# Substitutions in a minibinder against an ArnR1-like protein

The target was an ArnR1-like winged helix-turn-helix domain-containing protein from Candidatus Lokiarchaeota archaeon Loki_b32.

Target sequence: MDLERLQESVERIKGIIKYICSHLRFSASEIEDNCKIARTTVNRYLKIWCNEKYIIWRKNRDSRNNSAYKEYEVTEKGLVIFSNFLSAVISI

Starting minibinder: QTRAERYVEMSLKAMGDGNPTAKKLFPKVAKRLMKAKKKLGGGEEDDRELLDIFFKLLMKALGKMPESEMSIFFQFMMQLLAIILNQ

A model of the two together, with the target as the first chain:
């Protein structure tokens, strides 16, 4: 993997983190739709960040079709960590 | 001595005395990243998993240093990962 492809991966993560920091509550489909990133990639990062306690989730229901989904929320720890990441990468 | 190991030595000199926390943390994170690479082997899926590990370790390390040191630490970590993935 070359540096250009690595930088593209950073831009994808940066985009997700920017969305999370502006919305604080979200679903995987909202990230997929707004950041244009494949659901499998989105779910992979959300799982890692749940394990690290940067985000938590609870079951919610879509009132339009009564289907269950995960509603994620940024924790206080997550907000600090995500803000630090953005500060580190903005000058690149 | 690998290319990654030589890069770590050069990076510590380049960070200078103005970045003491970054200098303290960089070899520790680099060691963990290189150990993870050896365990995973090669291939596209293993490289993807190494990238996930890299961001996890990076975010934890950034939380332990002052803001003034974060950008230089990130830049050296990015180049280190590029070296690891290509050696």
């Amino acid at each position: 993997m070359d540096l250009e492809r690595l930088q593209e991966s950073v831009e994808r993560i940066k985009g997700i983190i920017k969305y999370i920091c502006s919305h604080l509550r979200f679903s995987a489909s909202e990230i997929e739709d707004n950041c244009k990133i494949a659901r499998t990639t989105v779910n992979r990062y959300l799982k890692i960040w749940c394990n690290e306690k940067y985000i938590i989730w609870r079951k919610n229901r879509d009132s339009r079709n009564n289907s269950a989904y995960k509603e994620y929320e940024v924790t206080e720890k997550g907000l600090v960590i995500f803000s630090n990441f953005l500060s580190a990468v903005i000058s690149i | 001595q690998t290319r990654a190991e030589r890069y770590v030595e050069m990076s510590l000199k380049a960070m200078g005395d103005g970045n003491p926390t970054a200098k303290k943390l960089f070899p520790k994170v680099a060691k963990r990243l290189m150990k993870a690479k050896k365990k995973l082997g090669g291939g596209e899926e293993d490289d993807r998993e190494l990238l996930d590990i890299f961001f996890k370790l990076l975010m934890k390390a950034l939380g332990k240093m002052p803001e003034s040191e974060m950008s230089i630490f990130f830049q050296f970590m990015m180049q280190l990962l590029a070296i690891i993935l290509n050696q």

All structures described here were computer models, and all binding outcomes were predictions drawn from them rather than measurements.

## 1. F55T and L62S

In the binder's third helix, Phe55 lay against the target's Ser9, Val10, Ile13 and Phe85, and Leu62 against its Phe85 and Ala88. Engineered into the starting design, these substitutions greatly loosened predicted binding. The mutant could not be placed reliably on the target and was discarded. Small polar side chains probably left this hydrophobic surface poorly covered.

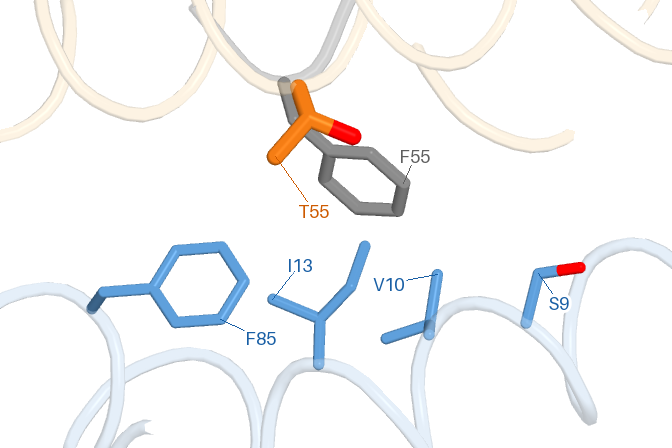
F55T near target Ser9, Val10, Ile13 and Phe85, with the old side chain gray, the new one orange and target residues blue. Dashes in these pictures mark polar contacts in a single prediction; the text follows the consensus of the predictions, so the two can differ.

## 2. R48Q, F74I and Q79L

Binder Arg48 touched target Arg44. In the fourth helix, Phe74 covered the target's Val10, Val89 and Ile92, while Gln79 grazed its Leu3. The mutant's predicted affinity sank below that of the starting design, which was kept. The binder shifted, with Ile74 resting on target Ala88, Gln48 making only glancing contact and Leu79 nothing lasting. Isoleucine may have lacked the ring's reach.

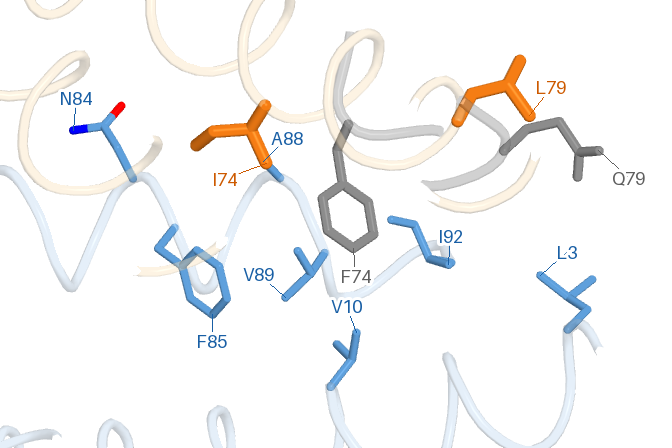
F74I and Q79L with target Leu3, Val10, Ala88, Val89 and Ile92.

## 3. L62M and A82M

Binder Leu62 met target Phe85 and Ala88, and binder Ala82 skimmed target Met1, Leu3 and Leu6. With methionine at both positions, modeled binding stayed about where it was, and the starting design remained. Met62 preserved leucine's contacts, and Met82 reached the target's Asp2, Leu3 and Leu6. However, binder Phe55 and Leu58 lost target Phe85, perhaps offsetting the added packing.

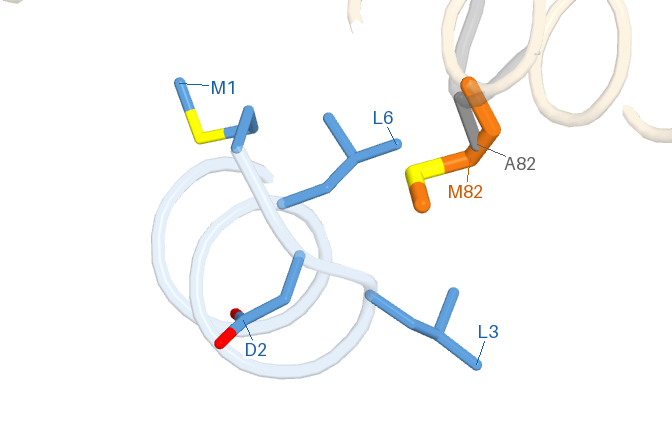
A82M beside target Met1, Asp2, Leu3 and Leu6.

## 4. R48E and K56L

Binder Arg48 sat against another positive charge, target Arg44, while binder Lys56 formed a salt bridge with target Glu52. When both were replaced, predicted binding went up sharply, and this mutant became the running best. Glu48 only brushed Arg44, and Leu56 nestled against target Ile48 and Glu52. Relief of charge repulsion and added hydrophobic contact were both plausible causes.

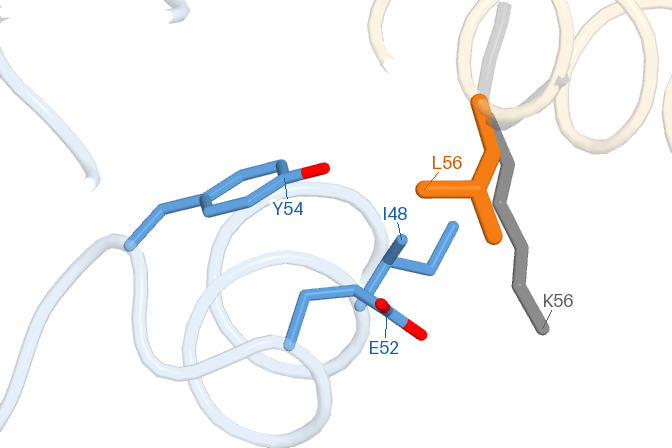
K56L with target Ile48, Glu52 and Tyr54.

## 5. M59F, G63A and M70R

Binder Met59 contacted the target's Trp49, Ile81 and Phe85. Gly63 grazed target Asn84, and Met70, in the fourth helix, leaned on Asn84 and Ala88. Introduced together, the substitutions tightened predicted binding and were carried forward.

Phe59 reached further across the target's hydrophobic pocket, adding Ile17, Tyr54 and Phe82. Arg70 hydrogen-bonded to target Asn84 and Ser87, while Ala63 made little contact. Fuller packing and new hydrogen bonds could each have contributed.

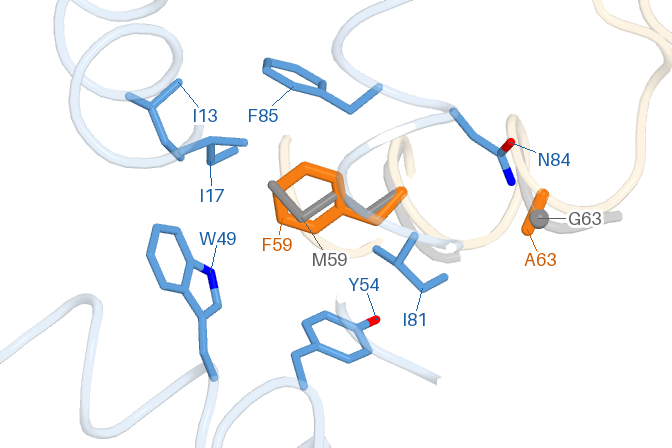
M59F and G63A among target Ile17, Trp49, Tyr54, Ile81, Asn84 and Phe85.

## 6. D52N and L85I

Binder Asp52 formed a salt bridge with target Arg44 and touched target Ile48, while binder Leu85 met target Met1. The mutant's computed affinity fell far below the running best, so it was dropped. Ile85 still met Met1, but neutral Asn52 retained only the Ile48 contact. The missing salt bridge was a likely cause, although binder Phe59 also lost target Trp49 and Phe82.

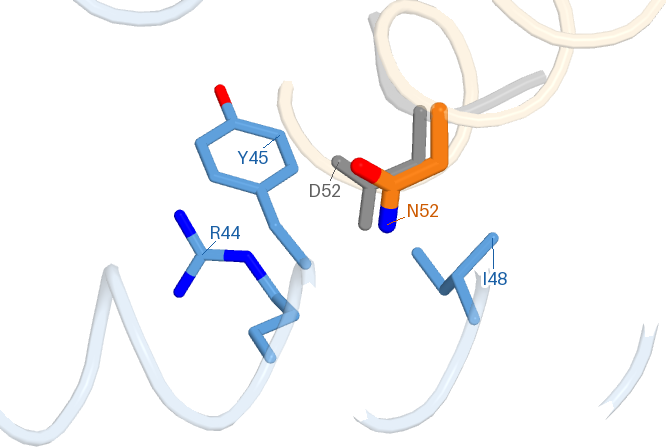
D52N next to target Arg44, Tyr45 and Ile48.

## 7. F74A, L85R and N86S

Binder Phe74 covered target Val10 and Val89. Near the binder's C-terminus, Leu85 touched target Met1 and Asn86 hydrogen-bonded to its backbone. With these three substitutions, predicted binding got much worse, and none was kept. Arg85 still reached Met1, but Ser86 had no stable partner and Ala74 scarcely met the target. Removing the ring probably left the valines poorly covered.

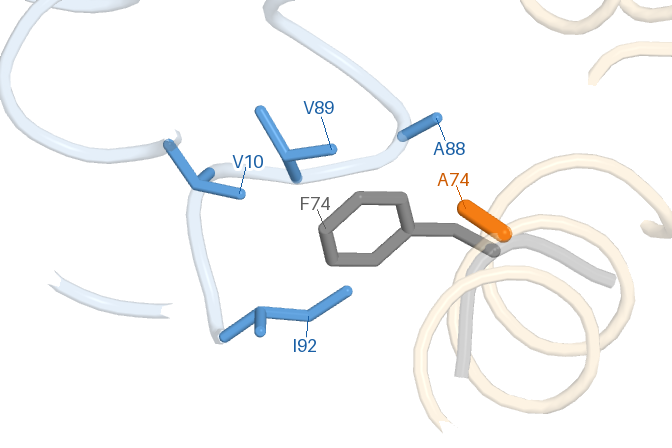
F74A facing target Val10, Ala88, Val89 and Ile92.

## 8. S71A and F74A

In the fourth helix, Ser71 grazed target Ala88, and Phe74 lay over target Val10 and Val89. With alanine at both sites, modeled binding went down, and the running best stood. Ala71 made the same faint contact as serine, whereas Ala74 lost the valine packing. This pointed to the missing ring as the likelier cause.

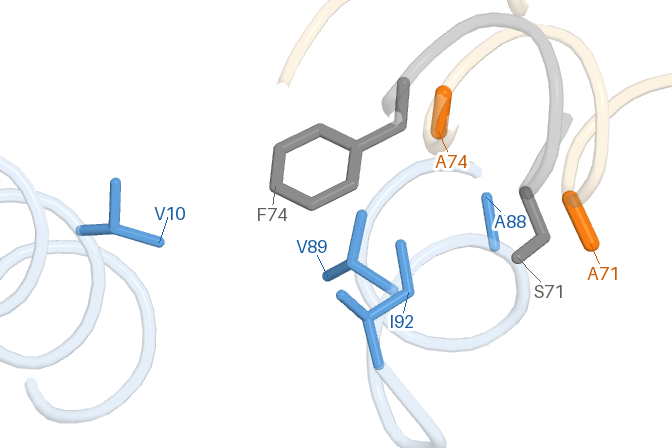
F74A and S71A with target Val10, Ala88, Val89 and Ile92.

## 9. L51E and L81M

Binder Leu51, in the third helix, brushed target Leu6 and Ser9, while Leu81, in the fourth, rested on Leu6. Engineered into the running best, the pair strengthened predicted binding and was retained.

Glu51 lay along Leu6 and hydrogen-bonded to Ser9, suiting a partly polar site. Met81 kept the Leu6 contact, and binder Phe54 and Phe55 joined it there. These gains may have outweighed lost contacts with target Met1 and between Phe55 and target Phe85.

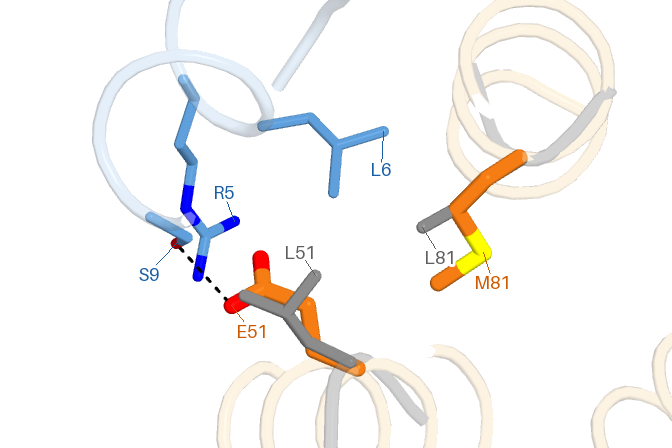
L51E and L81M around target Arg5, Leu6 and Ser9.

## 10. M15L, F74A and L85M

Binder Met15, in the first helix, and Leu85 had no lasting target contacts, while Phe74 covered target Val10 and Val89. The mutant's predicted affinity sank far below the running best, and it was set aside. Leu15 remained uninvolved and Met85 reached target Asp2, but Ala74 lost both valines. As the substitution shared with mutants 7 and 8, F74A was the strongest suspect.

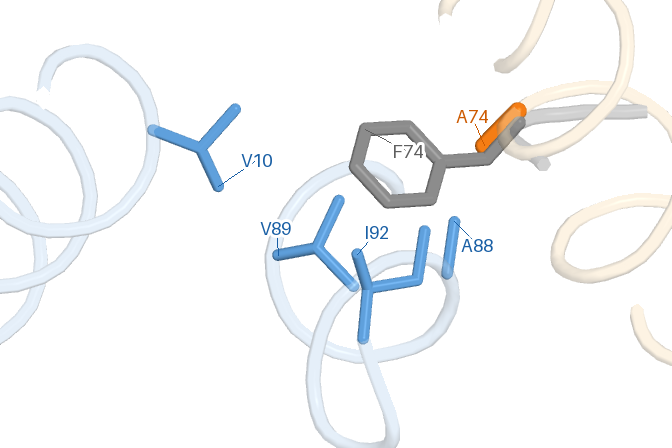
F74A opposite target Val10, Ala88, Val89 and Ile92.

## 11. F59M and R70L

Binder Phe59 filled the pocket around target Trp49 and Phe85, and Arg70 hydrogen-bonded to target Asn84 and Ser87. After both were replaced, computed binding stayed about the same, leaving the running best in place. Met59 kept only the target's Trp49, Ile81 and Phe85, and Leu70 only its Ala88. New contacts, including binder Leu56 with target Tyr54, may have compensated. Neither original residue appeared indispensable.

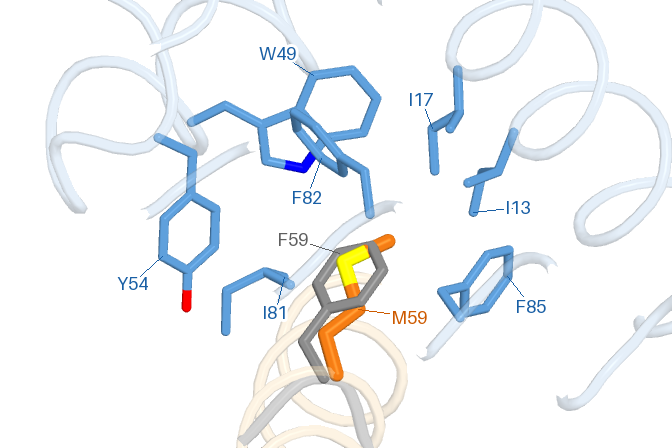
F59M amid target Ile17, Trp49, Tyr54, Ile81, Phe82 and Phe85.

## 12. R70M and Q75E

Binder Arg70 combined its hydrogen bonds with packing against target Asn84 and Ala88, while Gln75 had no regular partner. With these substitutions, predicted binding essentially stayed put, and neither was adopted. Met70 kept the packing without the hydrogen bonds, and Glu75 stayed unengaged. Together with mutant 11, this suggested that those bonds added little.

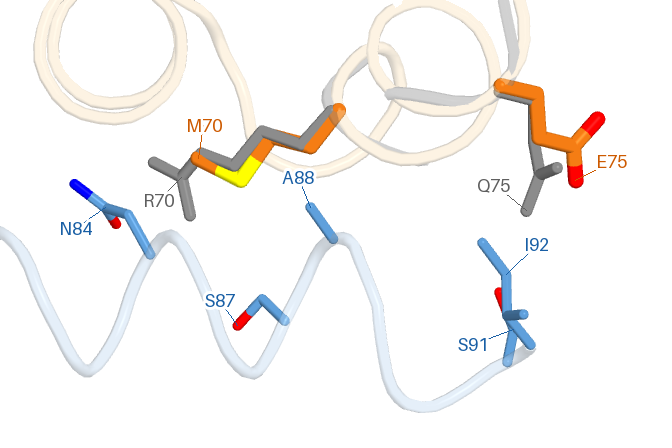
R70M and Q75E near target Asn84, Ser87, Ala88, Ser91 and Ile92.

## 13. D52E, Q75E and M81F

Binder Asp52 paired with target Arg44, Gln75 was unengaged, and Met81 touched target Leu6. Built into the running best, the substitutions greatly loosened modeled binding and were discarded.

Glu52 kept the salt bridge and Phe81 still met Leu6, so their own contacts did not explain the loss. Q75E had been tolerated in mutant 12. The larger residue at 52 or 81 may have disturbed its neighbors, since binder Glu48 lost packing against Arg44 and binder Phe54 lost Leu6.

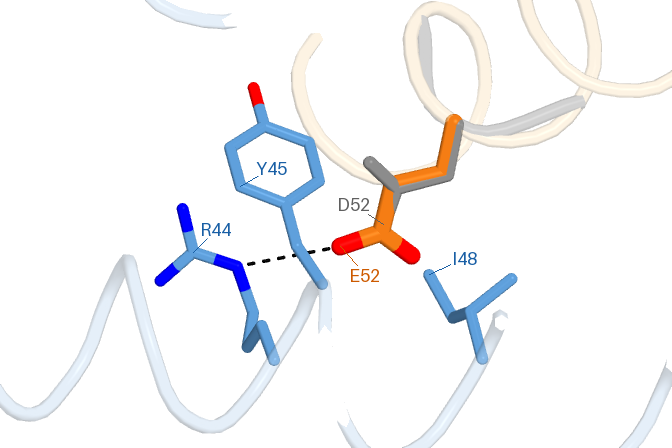
D52E beside target Arg44, Tyr45 and Ile48.

## 14. D52Q, F59A and L62R

Along the binder's third helix, Asp52 paired with target Arg44, Phe59 occupied the hydrophobic pocket, and Leu62 met target Phe85 and Ala88. Predicted affinity dropped far below the running best, and the mutant was rejected. No reliable binding arrangement emerged. Removing a salt bridge, emptying the pocket and placing a charge on a nonpolar surface could each have been responsible.

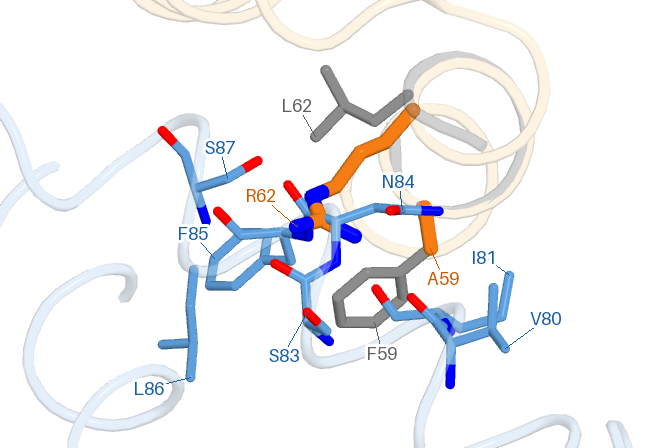
F59A and L62R laid onto the running best's pose, near target Ile81, Asn84 and Phe85.

## 15. E48I and L56W

Binder Glu48 now formed a salt bridge with target Arg44, and Leu56 lay against target Ile48 and Glu52. With this pair of substitutions, predicted binding got much worse, so the running best was unchanged. Trp56 kept leucine's partners and hydrogen-bonded to Glu52, but the binder's Ile48 only grazed Arg44. The lost charge pair may have mattered, as may tryptophan's bulk.

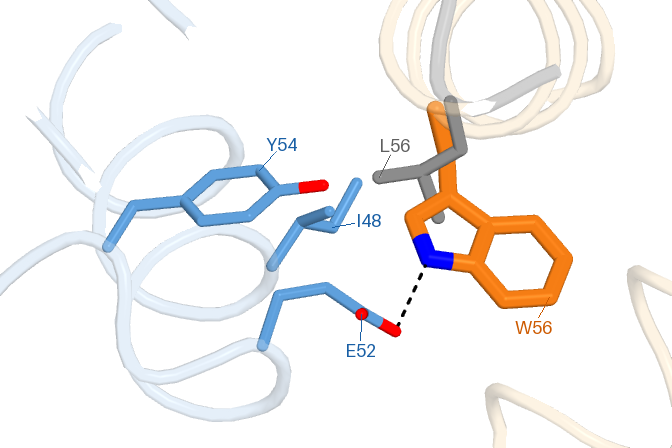
L56W with target Ile48, Glu52 and Tyr54.

## 16. D47L, F59G and M78I

Binder Asp47 had no steady partner, Phe59 filled the pocket, and Met78 spanned the target's Leu3, Leu6, Gln7 and Val10. With all three replaced, computed binding went down steeply, and the mutant was dropped. Leu47 stayed unengaged, Gly59 merely skimmed target Ile81, and Ile78 retained only Leu6. Packing losses on both helices probably contributed, and glycine may also have destabilized the third helix.

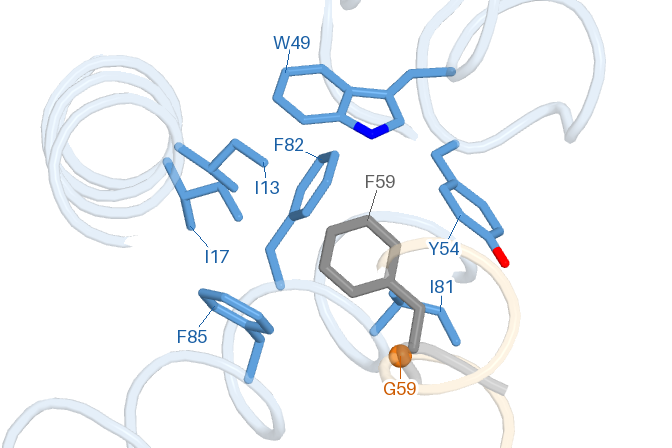
F59G among target Ile17, Trp49, Tyr54, Ile81, Phe82 and Phe85.

## 17. A63S and S71H

Binder Ala63 lightly touched target Ile81 and Asn84, and Ser71 brushed target Ala88 and Ser91. Engineered into the running best, these substitutions roughly preserved predicted binding and were not carried forward. Ser63 hydrogen-bonded to Asn84, while His71 bonded to the backbone of Ala88 and leaned on Ser91. Such peripheral hydrogen bonds may simply have replaced bonds to water.

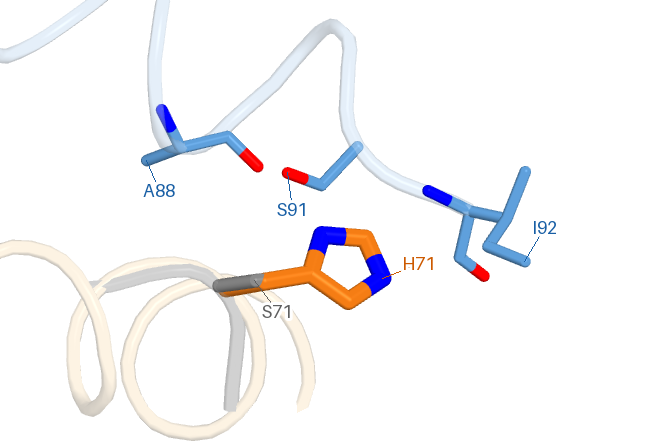
S71H near target Ala88, Ser91 and Ile92.

## 18. E48Q and F59P

Binder Glu48 paired with target Arg44, and Phe59 sat in the hydrophobic pocket. The mutant's predicted affinity sank below the running best, which was kept. Gln48 touched Arg44 without a salt bridge, and Pro59 retained only target Phe85. Both losses probably counted, and proline, which cannot donate a backbone hydrogen bond, may have distorted the helix.

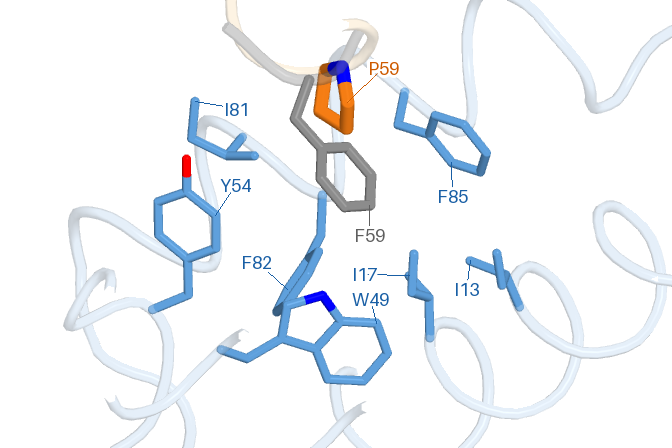
F59P with target Ile17, Trp49, Tyr54, Ile81, Phe82 and Phe85.

## The final design

Mutant 9 was the best overall, with a confidently modeled interface and much stronger predicted binding than the starting design. It carried R48E, L51E, K56L, M59F, G63A, M70R and L81M.

Final sequence: QTRAERYVEMSLKAMGDGNPTAKKLFPKVAKRLMKAKKKLGGGEEDDEELEDIFFLLLFKALAKMPESERSIFFQFMMQLMAIILNQ

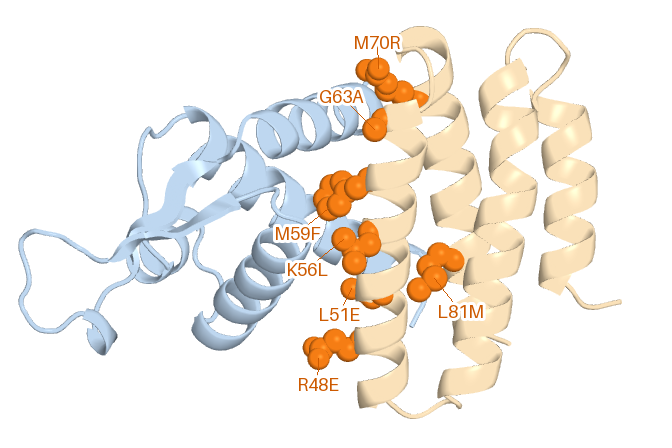
The final complex, with the target pale blue, the binder pale orange and side chains that differ from the start as orange spheres.

## What the predictions favored

Every mutant combined substitutions, so preferences at individual positions remained inferences.

The predictions favored large hydrophobic side chains on the binder's third and fourth helices. Phe55 covered target Val10 and Ile13, Phe74 covered Val10 and Val89, and Met78 and Met81 met Leu6. Phenylalanine or methionine at 59 suited the pocket around target Trp49, Ile81 and Phe85. Leucine or methionine at 62 suited target Phe85 and Ala88, and Leu56 suited target Ile48.

Around this core, they favored the binder's acidic Glu48 and Asp52 facing target Arg44, with Glu51 hydrogen-bonding to target Ser9. Binder Lys60 kept a salt bridge with target Glu52 in the final design. Positions 63, 70, 71 and 75 appeared tolerant, and extra hydrogen bonds there brought no clear benefit.

The changes to avoid, according to the predictions, were shrinking Phe55, Phe74 or Met78, placing alanine, glycine or proline at 59, putting serine or arginine at 62, and removing the acidic charges facing Arg44. Every mutant that replaced Asp52, even with glutamate, was predicted to bind far more weakly.